# Side-chain swaps in a minibinder against a lipocalin-like protein

The target is a lipocalin-like domain-containing protein from Bacteroidota.

Target sequence: MIRQIQFILLSISFFAITSCADSGPYEDENLDPDLIGEWQEQTTDDRREVITFDSEGRSAFFYLNVVTGVIEGQYQPMEWYTINNYLHQISQSAGVFVSEYDVTDSILTLDSGTPIAFIKQ

Starting minibinder: MLVDEFEIEVKGEWLKVEIWLDSDYRQFFVEAYEYTEDGEREVAAKIFSPAKNENGEVDIEDVERLIRRYFGE

Folding the sequences together gives this model.
């Protein structure tokens, strides 16, 4: 109980530093509602990339084994925003990633050199 | 291969920004450097696959915006 409460308070404190609802300093930055949700890599492989976007500018990715149901590797939190057809994802630990994106019929395509398709869950 | 470079000031610190084309020429990447006391450059931020303008060139304004946002401006 006490440890869980301490983690919650600590987590809230960290997110409060990144501070909330401000989508950024620039007027043309957006949180494209078409991206909000959970997206799974469209592949025949058992280990698939999953990307999430929320309405508060938070993103993450992880790998899911769809046969075992186990999340493999590390959860990677990021900030996100869009400008036109460019998705920007910012990780303080991994760097900044920019992809051209398209959302059509619950399929997300990200292209930063090689296009990768994701299906909305 | 270095294809462009410039300096920007972010939160009172000057950064050297370099735009590179990957050694296998597949995509661009950006490195922003701080200077140490000895004048050595240290990588402070990396951007992978920066946005391009209508001419297929790296969008310098978008790169500057990303760097500023990365540092909390």
């Amino acid at each position: 109980m006490i440890r869980q409460i301490q983690f919650i308070l600590l987590s809230i404190s960290f997110f409060a530093i990144t501070s909330c609802a401000d989508s950024g300093p620039y007027e043309d930055e957006n949180l494209d509602p078409d991206l909000i949700g959970e997206w799974q890599e469209q592949t025949t492989d058992d280990r698939r990339e999953v990307i999430t976007f929320d309405s508060e500018g938070r993103s993450a990715f992880f790998y899911l084994n769809v046969v075992t149901g186990v999340i493999e590797g590390q959860y990677q939190p990021m900030e996100w925003y869009t400008i036109n057809n460019y998705l920007h994802q910012i990780s303080q630990s991994a760097g900044v990633f920019v992809s051209e994106y398209d959302v059509t019929d619950s399929i997300l395509t990200l292209d930063s050199g090689t296009p990768i398709a994701f299906i909305k869950q | 291969m270095l294809v462009d470079e410039f300096e920007i000031e972010v939160k009172g610190e000057w950064l050297k920004v370099e735009i590179w084309l990957d050694s296998d020429y597949r995509q661009f990447f950006v490195e922003a450097y701080e200077y140490t006391e000895d004048g050595e450059r240290e990588v402070a931020a990396k951007i992978f696959s920066p946005a391009k303008n209508e001419n297929g060139e790296v969008d310098i304004e978008d790169v500057e915006r990303l760097i500023r946002r990365y540092f909390g401006e």

All structures and effects described here are computed from models of the binding interface, and none is measured.

## The binder helix and the end of the chain

The first variant carries L66->A, in the binder helix, where the leucine rests against target H88, I90 and V96. Predicted affinity for the target after this swap is reduced, and the binder can no longer be placed reliably. Alanine is probably too short to cover this largely nonpolar patch. The starting sequence remains the working design.

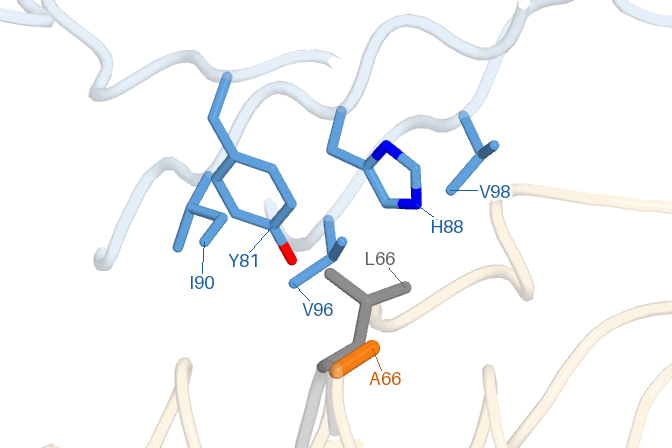
L66->A is overlaid on the earlier pose, with the old side chain in gray, the new one in orange and target Y81, H88, I90, V96 and V98 in blue. Here and below, any dashes link polar atoms that lie close in one sampled model; the text follows the consensus of the predictions, so the two can differ.

R69->L replaces a helix arginine that forms a salt bridge with target E29 and lies against target Y81 and I90. The swap is predicted to render the binder less potent at binding the target. No dependable complex emerges, and R69 stays. Leucine preserves some hydrocarbon surface, but likely lacks the reach and charge that this site rewards.

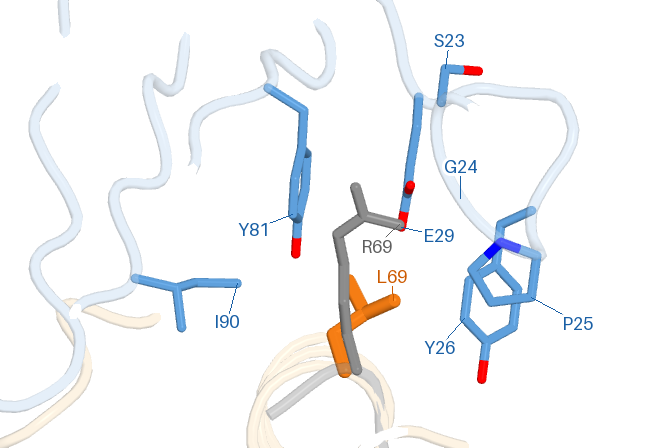
R69->L is overlaid on the earlier pose beside target Y26, E29, Y81 and I90.

Y70->I alters the next helix residue, which contacts target I90, Q92 and V96 and is hydrogen-bonded to Q92. When it is introduced into the working design, modelled binding is weakened. The binder's position becomes uncertain, and the swap is dropped. Isoleucine has no hydroxyl, so lost polar character may contribute.

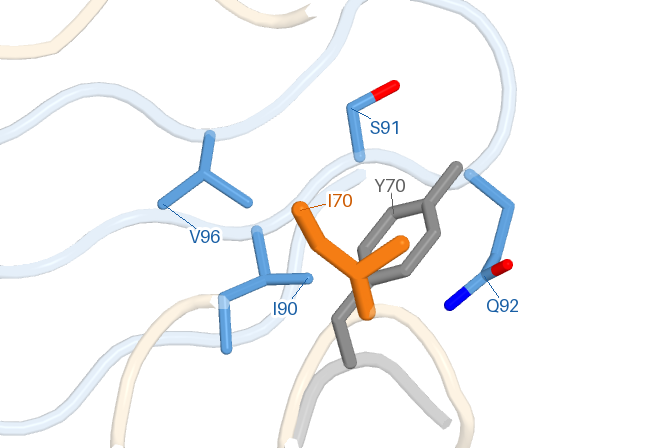
Y70->I is set on the earlier pose near target I90, S91, Q92 and V96.

E73->F changes the binder's C-terminal residue, which has no persistent contact with the target. Computed affinity after the swap is reduced, with no well-defined binding mode, so E73 is kept. The contacts do not explain this loss.

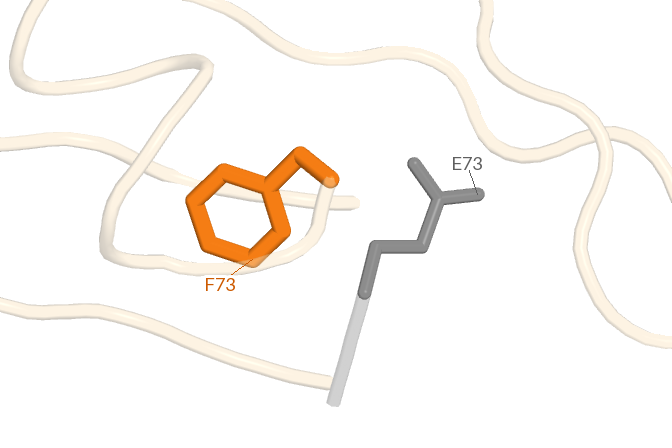
E73->F is shown on the earlier pose, with no target residue close enough to draw.

## Contacts on and around the target strands

Q27->R and K52->F are made together. Binder Q27, in the third strand, only grazes target S112 and G113, and the loop residue K52 just reaches target Y86. The pair is expected to make the binder less potent at binding. The variant has no settled placement and is set aside. Larger side chains may fit poorly at these margins, but neither swap can be singled out.

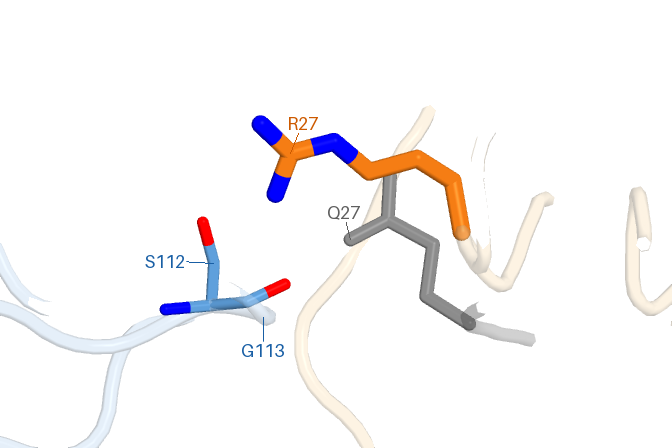
Q27->R is overlaid on the earlier pose next to target S112 and G113.

K52->I changes only the lysine, with its marginal contact to target Y86. When this swap enters the working design, predicted binding is weakened. The model finds no reliable arrangement, and K52 stays. So faint a contact explains little, although it shows that a peripheral residue is not necessarily free to vary.

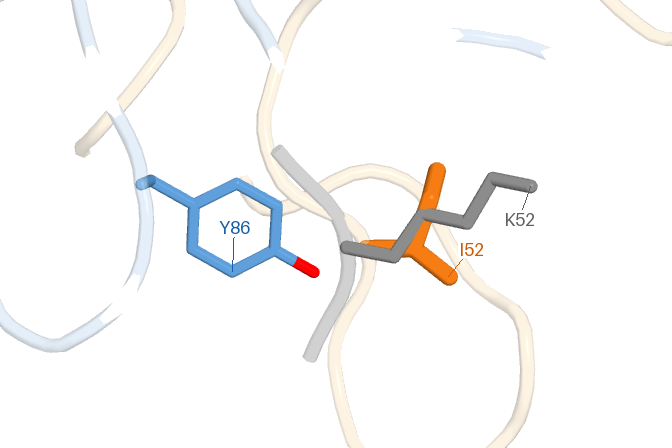
K52->I is set on the earlier pose beside target Y86.

F48->V lies in a binder loop, where the phenylalanine leans on target F97 and its backbone hydrogen-bonds to the backbone of target V96 and V98. Predicted affinity after the swap is essentially unchanged. Valine keeps the backbone bonds and still touches F97, which suggests that this pairing does not require an aromatic ring. With no clear gain, the working design retains F48.

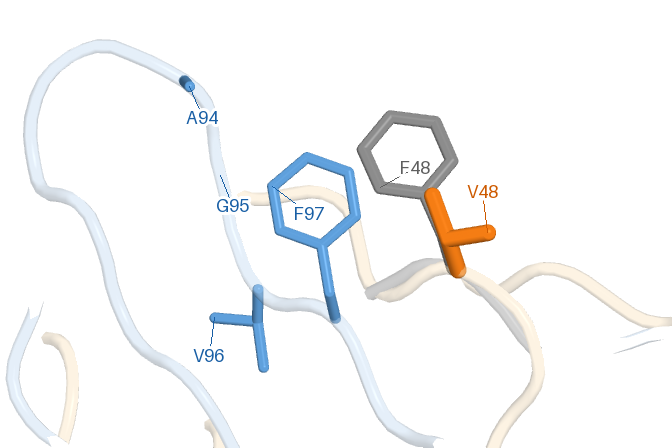
F48->V is shown with target A94, G95, V96 and F97.

R65->Y replaces a helix arginine that makes a salt bridge with target D28 and contacts target I83. The swap is predicted to render the binder more potent at binding the target, and this variant becomes the working design. Y65 sits against target Y26 and hydrogen-bonds to target E29. The binder also shifts, so that its D62 loses nonpolar contact with target H88, and its L66 and R69 move off target I90. A ring with a polar tip plausibly suits this target loop, where aromatic and acidic residues lie close together.

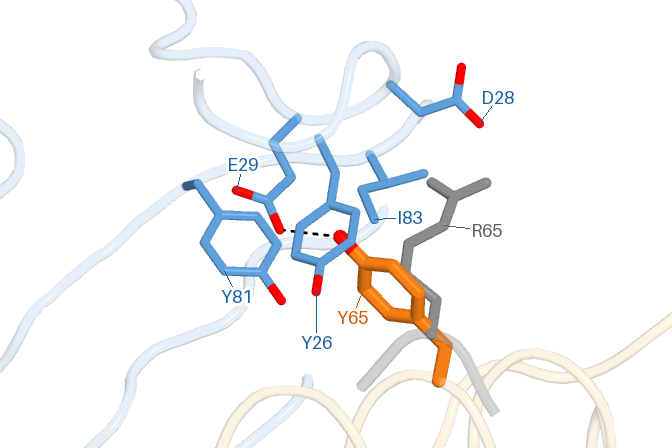
R65->Y is shown with target Y26, D28, E29, Y81 and I83.

F48->Y adds a hydroxyl to the loop residue that touches target F97 and pairs with the backbone of target V96 and V98. When it is introduced into the working design, now carrying Y65, modelled binding is greatly weakened. No trustworthy complex is obtained, and F48 stays. The hydroxyl may be hard to accommodate in this particular orientation of the binder, though no contact demonstrates that.

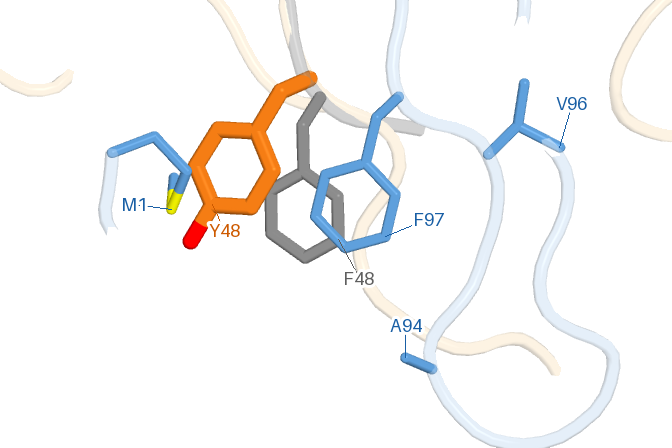
F48->Y is overlaid on the earlier pose near target M1, A94, V96 and F97.

Y25->K and Y70->T come as a pair. Binder Y25 is a loop residue without lasting target contact, and binder Y70 now touches only target I90. Predicted affinity after these swaps is greatly improved, and both join the working design. K25 likewise makes no lasting contact, while T70 keeps the contact with I90. The binder shifts again, bringing its Q27 against target G113 and its R69 back onto target I90. Threonine is small and, unlike the isoleucine tried earlier, has a hydroxyl, which may let the helix settle better. However, the background differs and neither swap is tested alone, so the gain belongs to the pair.

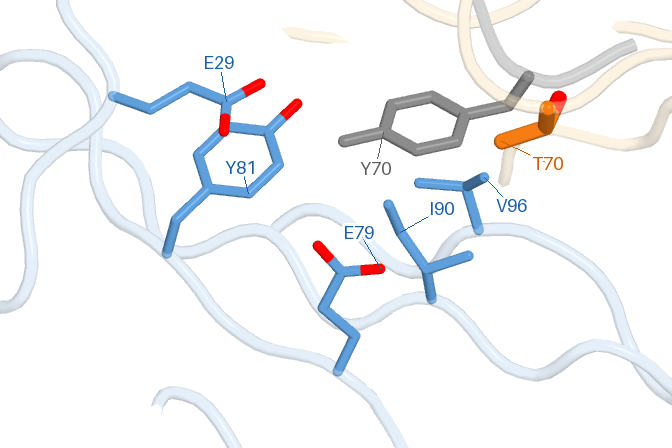
Y70->T is shown with target E29, E79, Y81, I90 and V96.

## The acidic patch and the strand-pairing loop

K52->R is combined with R69->I. In the working design, the backbone of K52 hydrogen-bonds to target Y86, while R69 forms salt bridges with target E29 and E79 and lies along target Y81 and I90. The swaps are predicted to render the binder far less potent at binding. Its placement is unresolved, and neither is kept. Removing a positive charge from between glutamates is a likely cost, although the change at position 52 may also matter.

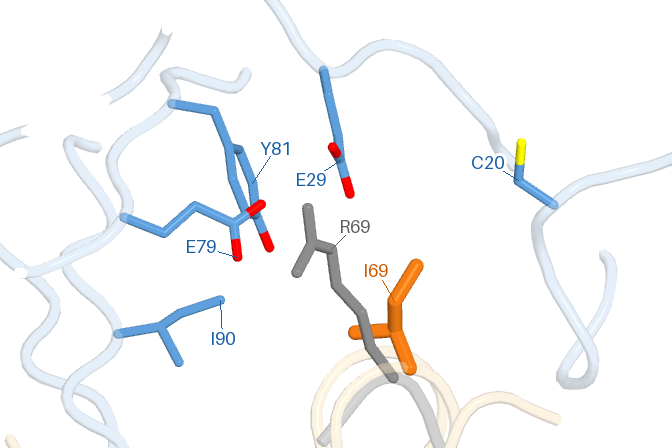
R69->I is set on the earlier pose among target E29, E79, Y81 and I90.

K46->F alters a loop residue whose backbone hydrogen-bonds to that of target V96. When it is placed in the working design, computed binding is sharply weakened. The complex is poorly defined, and K46 is retained. Phenylalanine could in principle make the same backbone bond, so the effect may be indirect, perhaps through the shape of the loop.

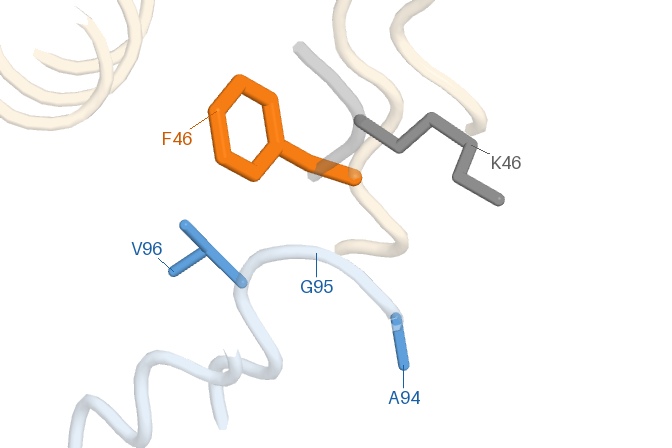
K46->F is overlaid on the earlier pose beside target A94, G95 and V96.

P50->D replaces a proline in the same loop that only brushes target V98. Predicted affinity after the swap is greatly reduced, no convincing bound arrangement appears, and P50 stays. Proline may hold the loop in shape for pairing, and aspartate may also be unwelcome near the acidic target residues E100 and D111.

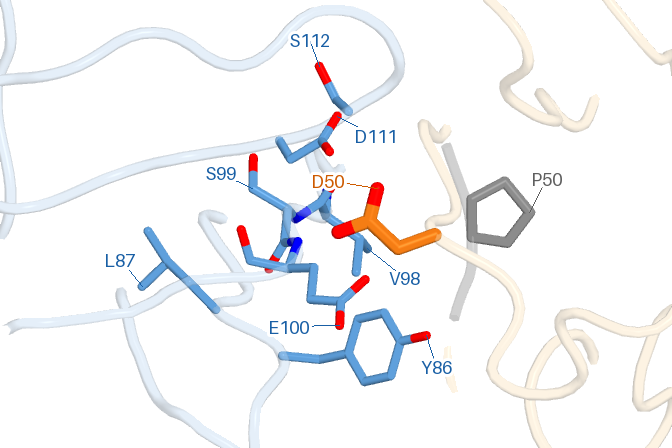
P50->D is set on the earlier pose near target Y86, V98, E100, D111 and S112.

E61->Q and R69->V both fall in the helix. E61 has a glancing contact with target Y26, whereas R69 bridges target E29 and E79 and touches target Y81 and I90. Together they are expected to make the binder much less potent at binding. The variant cannot be positioned with confidence and is discarded. The swaps are not separated here, but every variant with an aliphatic residue at position 69 loses ground, consistent with a need for arginine's length and charge.

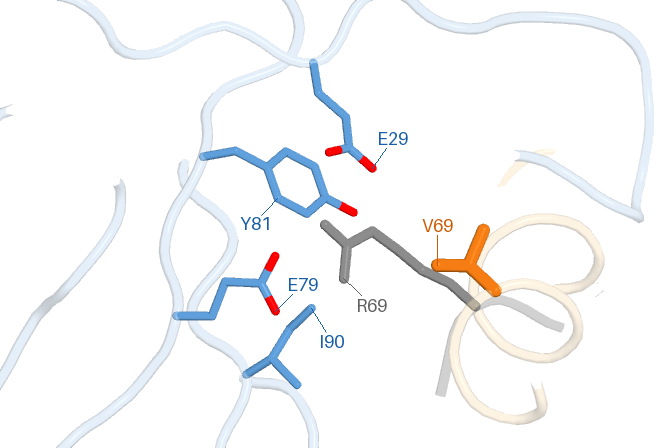
R69->V is overlaid on the earlier pose among target E29, E79, Y81 and I90.

S49->A is paired with E64->S. The loop residue S49 touches target S112 and hydrogen-bonds to its backbone, while the helix residue E64 has no regular partner on the target. When both enter the working design, predicted binding is severely weakened. No clear binding mode remains, and both are dropped. Loss of the S49 hydroxyl is a plausible cause, but an effect of position 64 on the helix cannot be excluded.

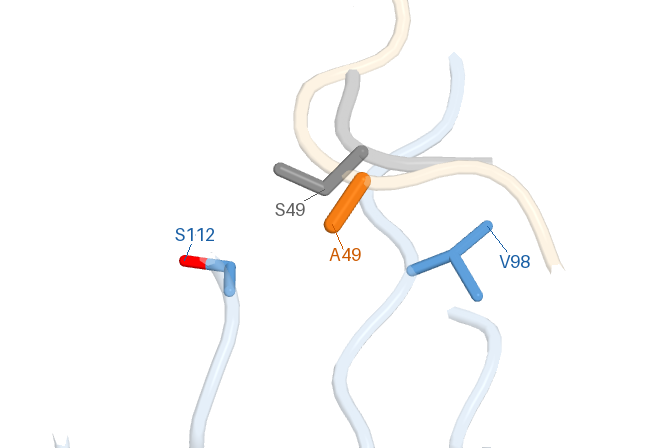
S49->A is set on the earlier pose next to target V98 and S112.

## The chain end and the loop positions

E73->K reverses the side-chain charge at the binder's C terminus, which still makes no sustained target contact. Modelled affinity after the swap is greatly reduced, the binder's location is uncertain, and E73 stays. As with phenylalanine at this position, the contacts offer no explanation.

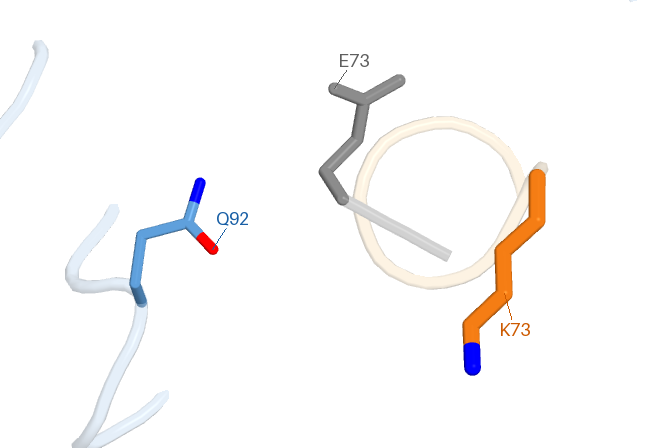
E73->K is overlaid on the earlier pose near target Q92.

K52->E reverses the charge of the loop residue whose backbone bonds to target Y86. The swap is predicted to render the binder far less potent at binding the target. It yields no reliable complex and is not adopted. Charge repulsion alone would not cover all the results here, since variants with isoleucine, phenylalanine or arginine also lose, the latter two alongside other swaps. Lysine may support the local loop geometry.

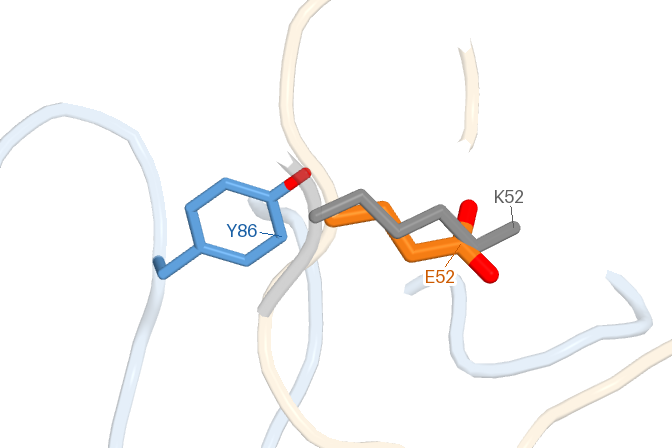
K52->E is set on the earlier pose beside target Y86.

F48->Y is now made in the background of K25, Y65 and T70, where the phenylalanine still meets target F97 and pairs with the backbone of target V96 and V98. When it is introduced into this working design, predicted binding is improved, and the swap is kept. Y48 preserves those interactions. Elsewhere, binder A45 gains contact with target G95 and binder Y65 regains it with target Y26, while binder Q27 and T70 leave target G113 and I90, respectively. The same swap is strongly unfavorable before K25 and T70 are present, so the shift accompanying that pair may be what accommodates tyrosine. No new bond from its hydroxyl accounts for the gain.

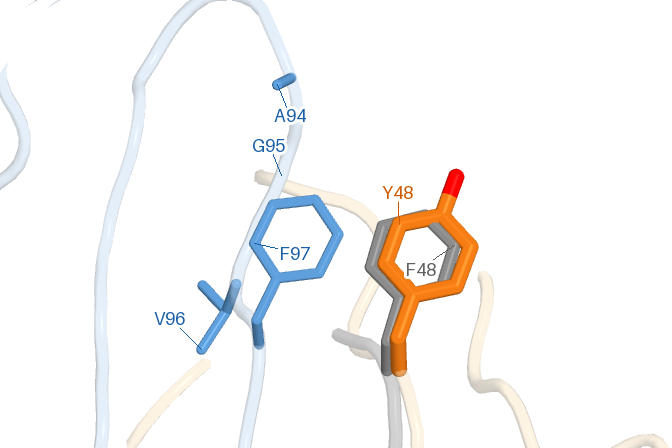
F48->Y is shown with target A94, G95, V96 and F97.

## The whole interface

The best design carries Y25->K, F48->Y, R65->Y and Y70->T. Its interface is modelled with confidence, and its predicted binding is far better than that of the starting design.

Final sequence: MLVDEFEIEVKGEWLKVEIWLDSDKRQFFVEAYEYTEDGEREVAAKIYSPAKNENGEVDIEDVEYLIRRTFGE

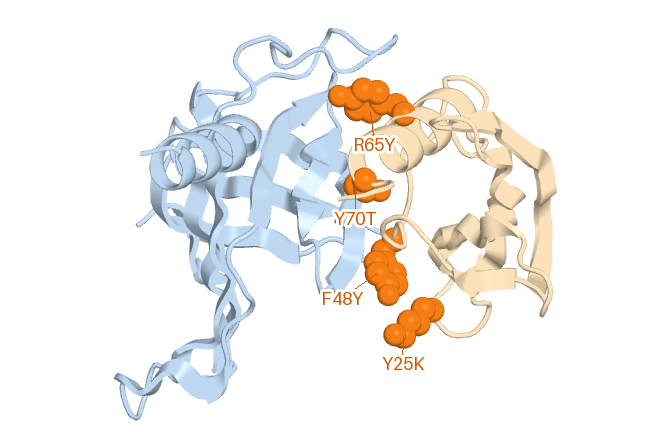
The final complex is shown with the target in pale blue, the binder in pale orange and the side chains that differ from the start as orange spheres.

The predictions favor a binder that pairs a loop with a target strand and lays a helix alongside. In the loop, binder positions 46 and 48 bond to the backbone of target V96, with 48 also reaching V98. Position 48 needs a side chain that can lie against target F97: valine and phenylalanine perform alike in the starting design, and tyrosine is favored only once K25 and T70 are present. Polar binder residues Q27 and S49 bond to the backbone of target S112, while binder A51 and K52 meet target Y86.

On the helix, the predictions favor leucine at 66 against target H88 and V96, tyrosine at 65 against target Y26 and E29, and arginine at 69 to bridge target E29 and E79 while covering Y81 and I90. Binder D62 adds a hydrogen bond to target H88, and the small, polar T70 is favored together with K25.

They disfavor alanine at binder position 66, aliphatic residues at 69, isoleucine at 70, and the pairing of S49->A with E64->S. They also favor leaving binder K46, P50, K52 and E73 in place, even though these side chains make little direct contact with the target.